# Fitting a nanobody to a DUF4595 domain

The target, a DUF4595 domain-containing protein from Bacteroidota, poses a problem of mixed chemistry. Its site combines hydrophobic helix and strand surfaces with a loop rich in serine and threonine, so a binder must cover nonpolar side chains while satisfying polar groups nearby.

Target sequence: MNFMQTMYHAISKATRLLAISGILFLASCKKDHSDEPAPAPETVKLREYTDGDDFIKFQYDAGGILKKATVKNEISTSGTIVDFDISYGAGNKISELNSSAGEKIVPVYENGILKRADNFVAGERTGYTNYQFEGGNIKRATIYKKEDDDYTPILEFIYTYNNSGNVSEGVIMVGTDTPGEMVRYGHAAMQYDQKTNPLYAYKDFLVLIWEGVSKNNIAVEDVYDAQLVLQDRYTYSYTYKSNGLPEKADVQIGLPGQPSANSSVGFAYQQ

Starting nanobody: QVQLVESGGGLVQPGRSLRLSCAASGYKPSPIVMAWYRQAPGKQRELVASINIAGSTNYADSVKGRFTISRDNGKNTVYLQMNSLKPEDTAVYYCNVKIDDYWGQGTQVTVSS

A model of the two together, with the target as the first chain:
């Protein structure tokens, strides 16, 4: 792999951070839900999702409920493979994630709405995420890390919605070496297909590991740096199953007229 | 202008310890993922350890249990504590801001009697 391709992979990973934050929690547009019915949740389940070198593997209990997810993500798991055991409480809401990396994630709900998720290591709270919702849609997620006796914001995702109810833009803010100070890292602007995204069924889990999900499949993502300069474009070309669910996507990464890289997205379903 | 400056390398006997440091300057955001790589003579560069902004870590199998990566977000600095050093750990060690692909110039670690 030459130096230019290595640079494109680094930019691509920055794009995934922006895509993860801005895209994955987006509500899909139902107005173009013309003739393709949504698959019944109990009859269509993912076994594996792949996105380049990253993946999520899904495992279910005998009743068909997600009990474990195996995740490799460059950002949220530092590229290590982490198993999350998923526990449920009242109203079939996730009550706890227990990770093979020794971390416990405990969501806190107010009036049935996710308000916060607390992170514990060895019984000590090491951080938490605050969630803000507006009109049933996530608007902001702010990650705090314990620094001495205080919690400092280190990462923040901010979502902007278009008239169709889809997130059109996601912004990432990152902490600095000055406690409490946050600066713009970058943002992404997104366009979608009109087909159901199978990952949406897992949104309650995904949001707890800093991955949002949309109702439709991302078709184009433009990534901008902190100076609002367009850095990269991701263009997704899907292959769909006869039921309208995606099977894979070929991903072209690069601005028009520049060297490009290729990646892939894969969807494997439970039979 | 972003600069990553490694320090703490040197010549040590097998079984001893070293602590590497890497300070990121000119990079206003806290790095989201920082890493240590190494390159031995005649070999390809390999990941040694990485750490995200929240403190989650990853280690190569060859160093797991002997090396510890840590970071100080208040100083934009990443550390590599290297215990029980072996001759096989001899390499140039590079600091990396992984997502943005910034690299330091490297620091030599030599484990020899």
């Amino acid at each position: 792999m030459n130096f230019m391709q290595t640079m494109y992979h680094a930019i691509s990973k920055a794009t995934r951070l922006l895509a993860i934050s801005g895209i994955l929690f987006l509500a899909s547009c139902k107005k173009d839900h013309s003739d393709e019915p949504a698959p019944a949740p109990e009859t269509v389940k993912l076994r594996e999702y792949t996105d380049g070198d990253d993946f999520i593997k899904f495992q279910y209990d005998a009743g068909g409920i997600l009990k474990k997810a195996t995740v490799k993500n460059e950002i949220s798991t530092s590229g290590t493979i982490v198993d999350f055991d998923i526990s449920y409480g009242a109203g079939n809401k996730i009550s706890e994630l227990n990770s093979s990396a020794g971390e416990k994630i405990v969501p806190v709900y107010e009036n049935g709405i996710l308000k916060r998720a607390d992170n514990f290591v060895a019984g000590e709270r090491t951080g938490y995420t605050n969630y803000q919702f507006e009109g049933g849609n996530i608007k902001r997620a702010t990650i705090y890390k314990k620094e001495d006796d205080d919690y400092t914001p280190i990462l923040e995702f901010i979502y902007t919605y278009n008239n169709s109810g889809n997130v059109s833009e996601g912004v990432i803010m990152v902490g600095t070496d000055t406690p409490g100070e946050m600066v713009r890292y970058g943002h992404a602007a997104m366009q979608y297909d009109q087909k159901t995204n199978p990952l949406y069924a897992y949104k309650d889990f995904l949001v707890l590991i800093w991955e949002g999900v949309s109702k439709n499949n991302i078709a184009v993502e433009d990534v901008y740096d902190a100076q609002l300069v367009l850095q990269d474009r991701y263009t997704y070309s899907y292959t769909y199953k006869s039921n309208g669910l995606p099977e894979k996507a070929d991903v072209q990464i690069g601005l028009p007229g520049q060297p490009s890289a290729n990646s892939s997205v894969g969807f494997a379903y439970q039979q | 202008q972003v600069q990553l400056v490694e320090s703490g390398g040197g010549l040590v006997q097998p079984g001893r310890s070293l602590r590497l440091s890497c300070a990121a300057s000119g990079y206003k955001p806290s790095p989201i993922v920082m890493a240590w790589y190494r390159q031995a003579p005649g070999k390809q560069r390999e990941l040694v350890a990485s750490i995200n902004i929240a403190g989650s870590t990853n280690y190569a199998d060859s160093v797991k249990g002997r090396f510890t990566i840590s970071r100080d977000n208040g100083k934009n600095t990443v550390y590599l504590q290297m215990n029980s050093l072996k001759p096989e750990d001899t390499a140039v060690y590079y600091c990396n801001v992984k997502i943005d692909d910034y690299w330091g110039q490297g620091t030599q670690v030599t484990v020899s009697s």

Nothing here is measured: every structure and every effect on binding comes from a model. Numbering is sequential along each chain, with no antibody scheme. Each candidate is compared with the parent, the best design so far, and all changes are in the binder.

## Y27W, S56Y and D101L

After Y27W, S56Y and D101L, predicted affinity for the target is much lower. In the parent, Y27 in CDR1 grazes target Y185, D101 in CDR3 grazes target T6, and the backbone of S56 in CDR2 hydrogen-bonds to target S78. The candidate cannot be placed reliably. Added bulk may be responsible, but no single change can be blamed.

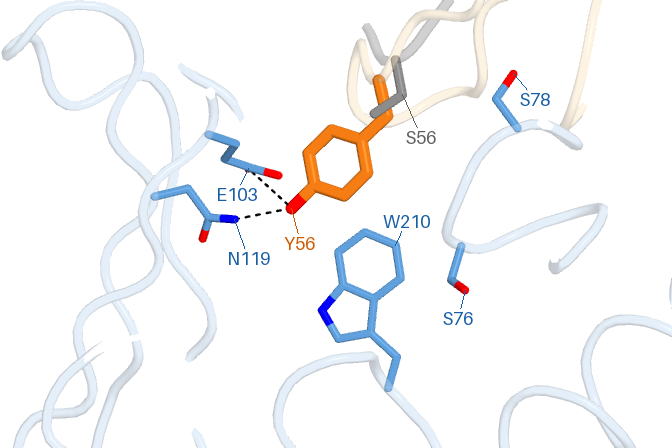
S56Y near target S76, S78 and W210, with the old side chain gray, the new one orange and target residues blue. Dashes in these pictures mark polar contacts in a single prediction; the discussion ignores those that don't recur across predictions.

## I51R

I'd call I51R a heavy loser for predicted binding. I51 in CDR2 only brushes target S78, yet the arginine variant has no dependable pose. The contacts do not explain this; perhaps isoleucine supports the nanobody's own fold.

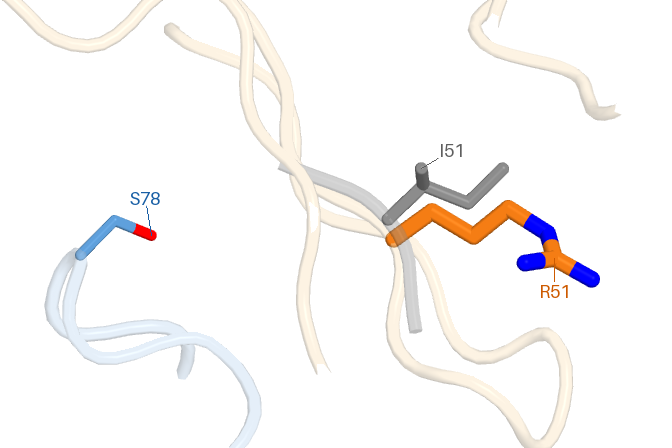
I51R beside target S78.

## I53V, A54V and D101K

Our model estimates that I53V, A54V and D101K together diminish binding. The parent's CDR2 rests I53 on target I154 and A54 on target W210. This candidate shortens the first, branches the second and reverses a CDR3 charge. Its pose is uncertain, and the effects cannot be separated.

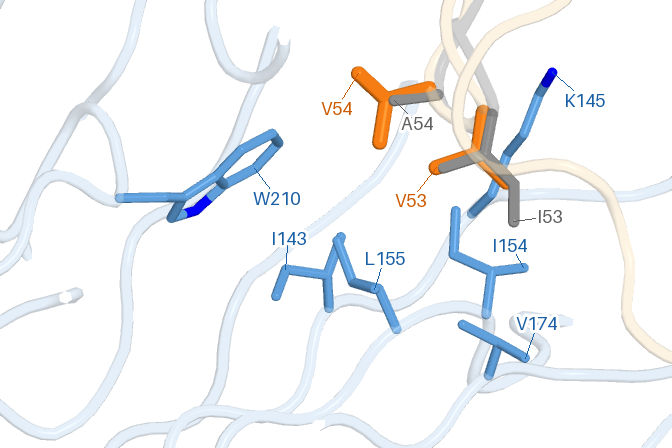
A54V and I53V among target I143, I154, L155 and W210.

## S30F, I53F and D101Q

The S30F, I53F and D101Q variant shows sharply reduced binding in the prediction. Parent S30 in CDR1 hydrogen-bonds to the backbone of target G175, both backbone to backbone and through its hydroxyl, while I53 meets target I154. No convincing complex emerges. Either new ring might crowd its site, and D101Q could also contribute.

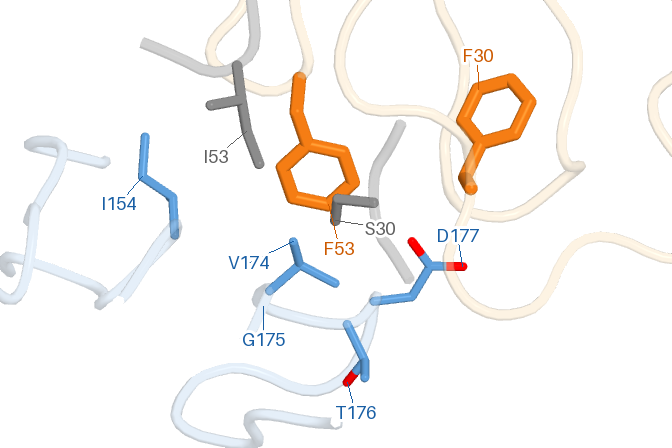
I53F and S30F near target I154, G175 and T176.

## A54L

After A54L, computed affinity is higher. Alanine contacts target W210, whereas leucine keeps that contact and also reaches I143 on a target strand. Covering more hydrophobic surface probably outweighs the loss of binder S50's hydrogen bond to the target S78 backbone. A54L carries forward.

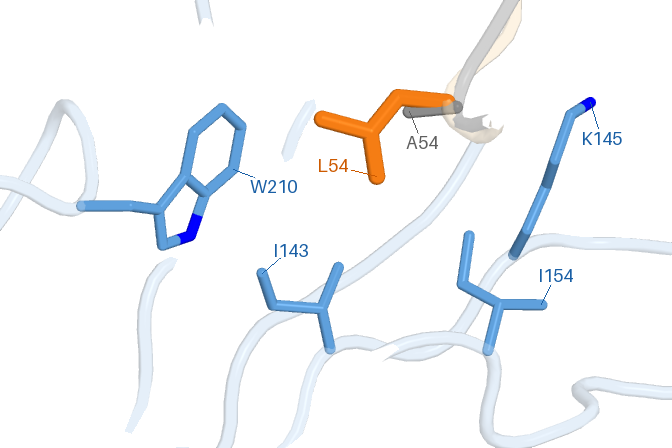
A54L with target I143, K145, I154 and W210.

## S56N

I'd call S56N roughly neutral for predicted binding. In this parent, S56 only skims target T77 and S78. Asparagine hydrogen-bonds to the target S76 backbone and, through its own backbone, to target S78. These bonds may merely replace bonds to water. The parent stays.

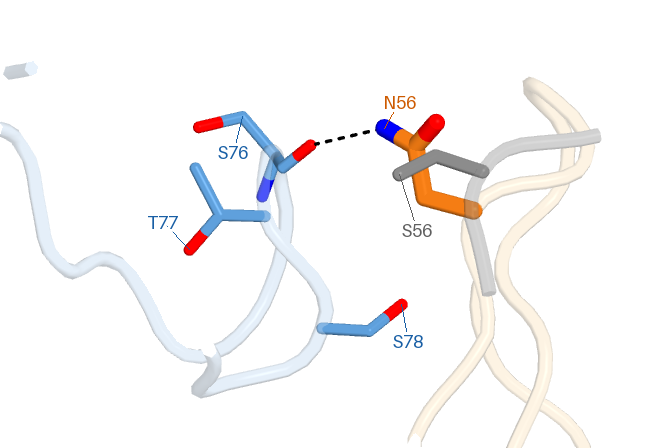
S56N beside target S76, T77 and S78.

## S30Y

Our model estimates that S30Y greatly diminishes binding. Serine's hydrogen bonds to target G175 give way to an unresolved pose. This change stands alone, which suggests that an aromatic ring fits poorly so close to the target backbone.

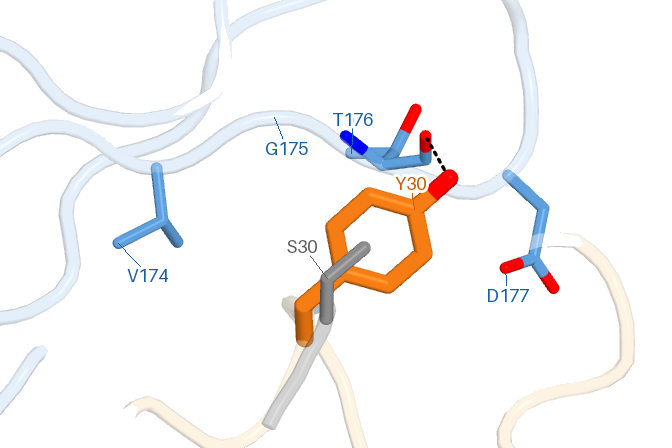
S30Y near target V174, G175, T176 and D177.

## I32V

The I32V variant shows much weaker modelled binding. I32 in CDR1 lies against target V174 and Y185, and valine yields no trustworthy pose. Only one carbon is removed, so this hydrophobic patch seems to need isoleucine's full reach.

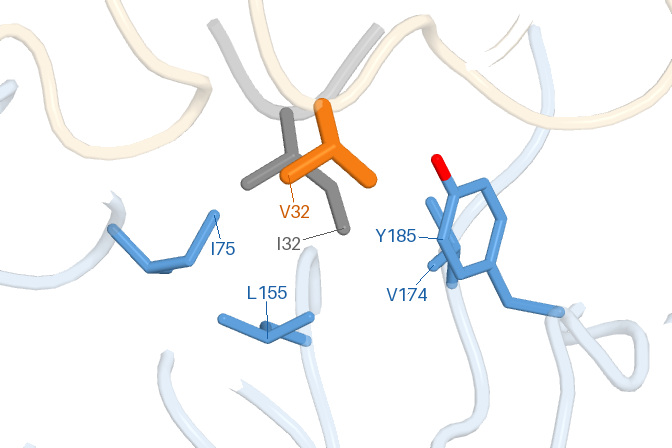
I32V among target I75, L155, V174 and Y185.

## I99L

After I99L, predicted affinity is higher. This CDR3 residue keeps its contact with target I75 but exchanges A10 for A14, one turn along the target helix. Binder P29 loses its contact with target Y185. Leucine branches farther from the backbone, which may fit the space between helix and loop better. I99L joins the parent.

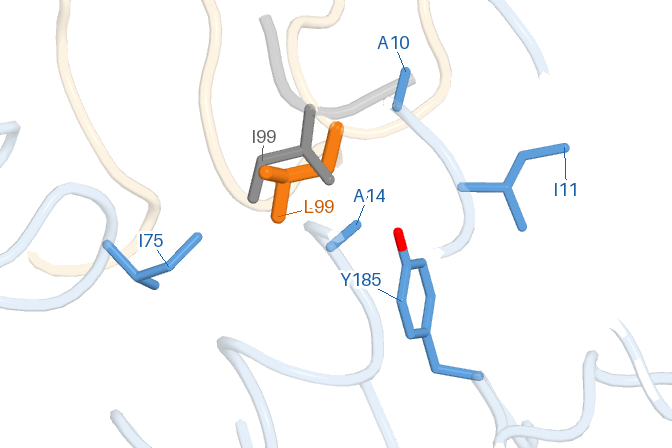
I99L with target A10, I11, A14 and I75.

## S56N with L99 present

I'd call S56N neutral for modelled binding on this parent. S56 here already has a backbone hydrogen bond to target S78. Asparagine retains it and adds one to the target S76 backbone. Again the extra polar contact brings no clear gain, and serine stays.

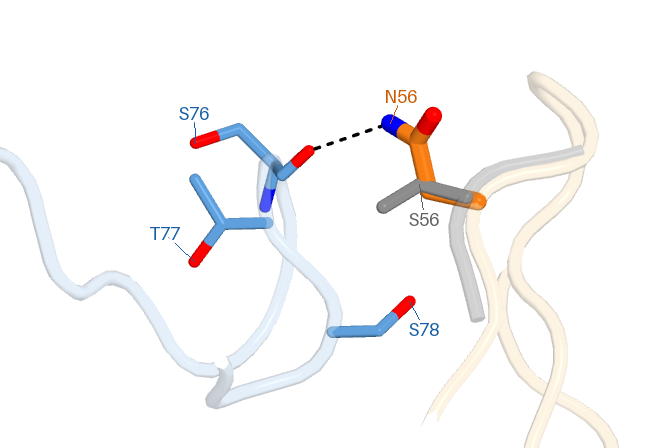
S56N along target S76, T77 and S78.

## S30G, S56A and N58G

Our model estimates that S30G, S56A and N58G together weaken binding severely. G30 has no stable target contact, losing the bonds to G175. A56 loses the backbone bond to target S78. In CDR2, N58 bonds to the target S78 backbone and lies against S78 and T80, whereas glycine just grazes T80.

The pose shifts: binder S50 regains its bond to target S78, D101 meets target T6, and K28 leaves target V183. Stripping several polar anchors while adding flexible glycines plausibly loosens the fit, though their shares are unknown.

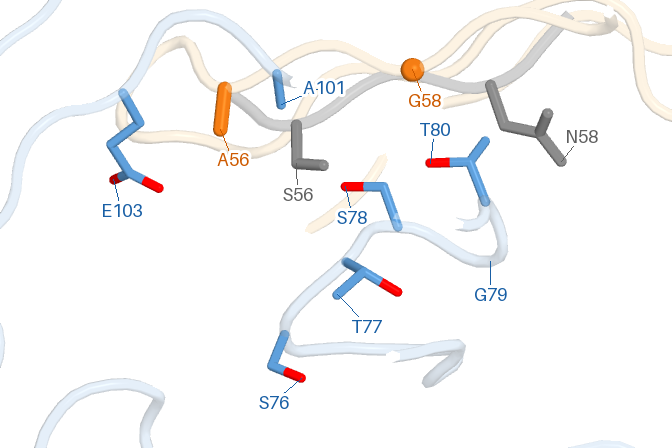
S56A and N58G beside the target loop from S76 to T80.

## K28G, P29K and S30I

The K28G, P29K and S30I variant shows improved binding in the prediction. G28 gives up lysine's salt bridge to target E181 and most of its contact with T176 and V183. K29 extends proline's contact with target V174 to V183 and Y185, probably using its hydrocarbon stem. I30 loses the hydroxyl bond but keeps the backbone pairing with target G175, and nestles against G175 and T176. Binder I32 loses contact with target V174.

The new packing may repay these losses, although no change earns credit alone. All three carry forward.

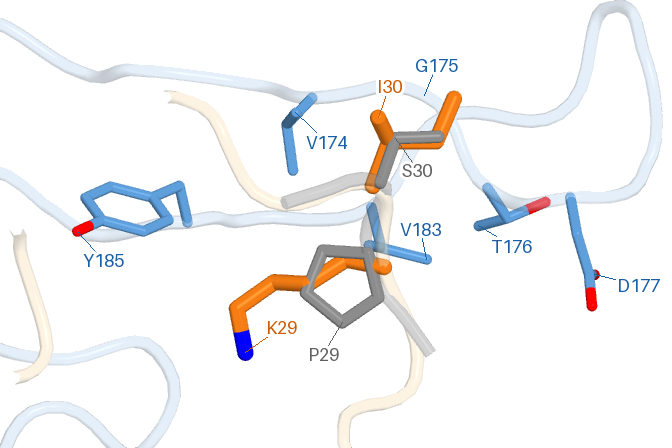
S30I and P29K with target V174, G175, T176, V183 and Y185.

## I32P

After I32P, expected affinity is lower. Both residues contact target Y185, but with proline, binder D100 loses its hydrogen bond to that tyrosine, while D101 gains contact with target M7. Proline's shorter reach and constrained backbone may disturb the arrangement around Y185. I32 stays.

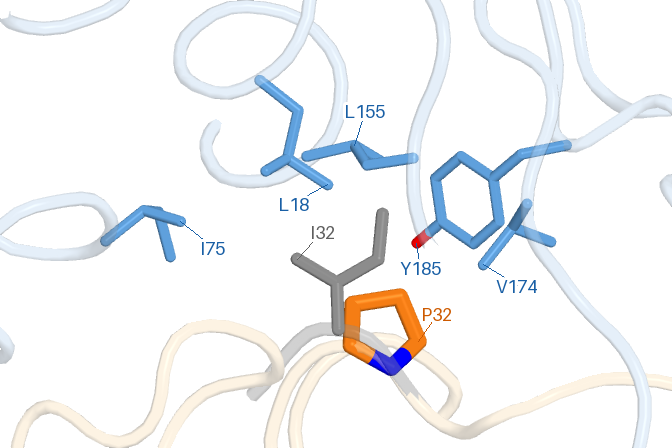
I32P among target L18, I75, V174 and Y185.

## S50Q, S56T and L99F

I'd call S50Q, S56T and L99F together a winner for predicted binding. In CDR2, S50 hardly reaches target S78, whereas the longer Q50 hydrogen-bonds to both its backbone and its side chain. T56 keeps the backbone bond to target S78 and adds packing against T77 and S78.

F99 retains leucine's contacts with target A14 and I75, adds A10 and E74, and forms a backbone-to-backbone bond with target I11. The small helix alanines may leave room for a ring. Binder I53 also gains target L155, and D101 gains target M7. The changes are not tested separately, and all three enter the parent.

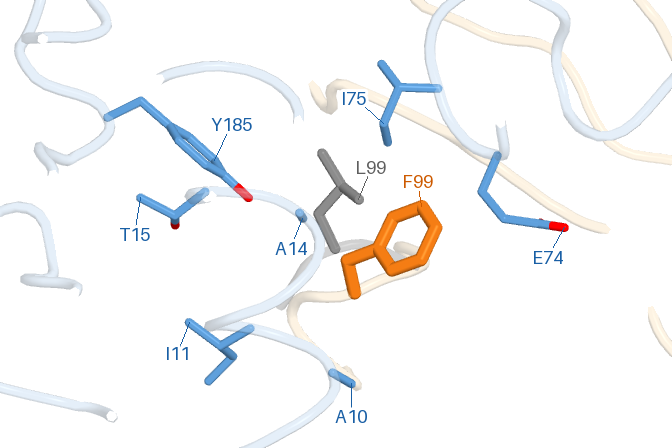
L99F with target A10, I11, A14, E74 and I75.

## I32N

Our model estimates that I32N greatly diminishes binding. I32 now sits against target L18, V174 and Y185, and the asparagine variant has no credible pose. An amide is probably costly to bury here. Like valine and proline, it also fails to reproduce isoleucine's hydrophobic shape.

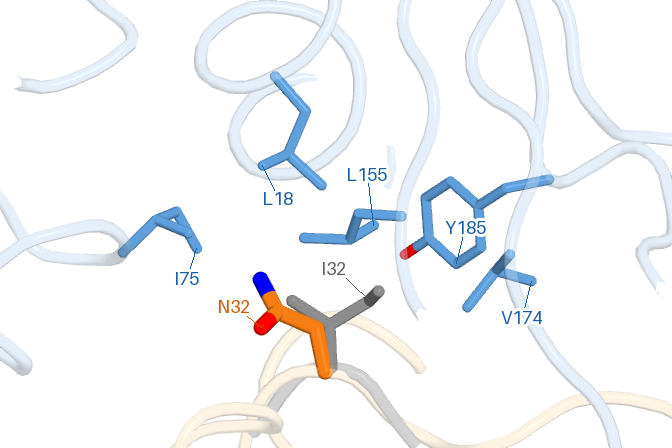
The I32N variant laid onto the parent's pose, near target L18, V174 and Y185.

## The resulting design

The best design carries K28G, P29K, S30I, S50Q, A54L, S56T and I99F. Its predicted binding is far better than the start's, and its interface is modelled with confidence.

Final nanobody: QVQLVESGGGLVQPGRSLRLSCAASGYGKIPIVMAWYRQAPGKQRELVAQINILGTTNYADSVKGRFTISRDNGKNTVYLQMNSLKPEDTAVYYCNVKFDDYWGQGTQVTVSS

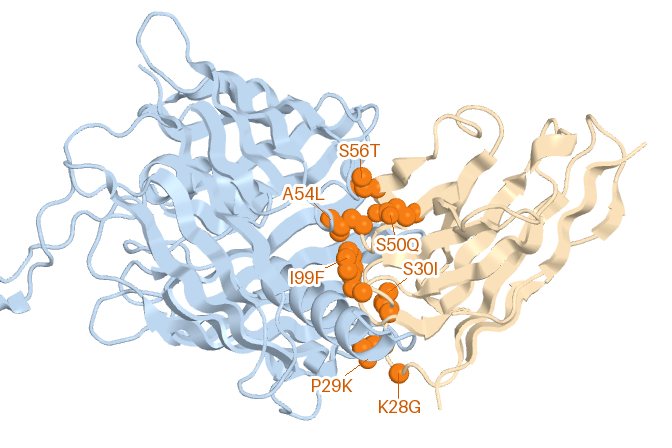
The final complex, with the target pale blue, the binder pale orange and side chains that differ from the start as orange spheres.

## What this target wants

The predictions favor closely fitted hydrophobic side chains: binder I32 against target L18, V174 and Y185, L54 by target W210, and a large nonpolar residue at binder 99 between the target helix and I75. Leucine helps there by itself, and phenylalanine as part of a group. Binder I53 covers target I154 and L155, K29 lies along target V174 and Y185, and I30 pairs with the target G175 backbone.

The target loop from E74 to T80 takes mainly polar partners in the models. Binder Q50, T56 and N58 hydrogen-bond to target S78, N52 bonds to the target I75 backbone, and K98 forms a salt bridge with target E74. Nearby, binder D100 bonds to target Y185.

The predictions argue against shorter or polar residues at binder 32, tyrosine at 30, arginine at 51, and stripping the side chains from 30, 56 and 58 together. An extra hydrogen bond, as S56N shows, need not improve computed binding.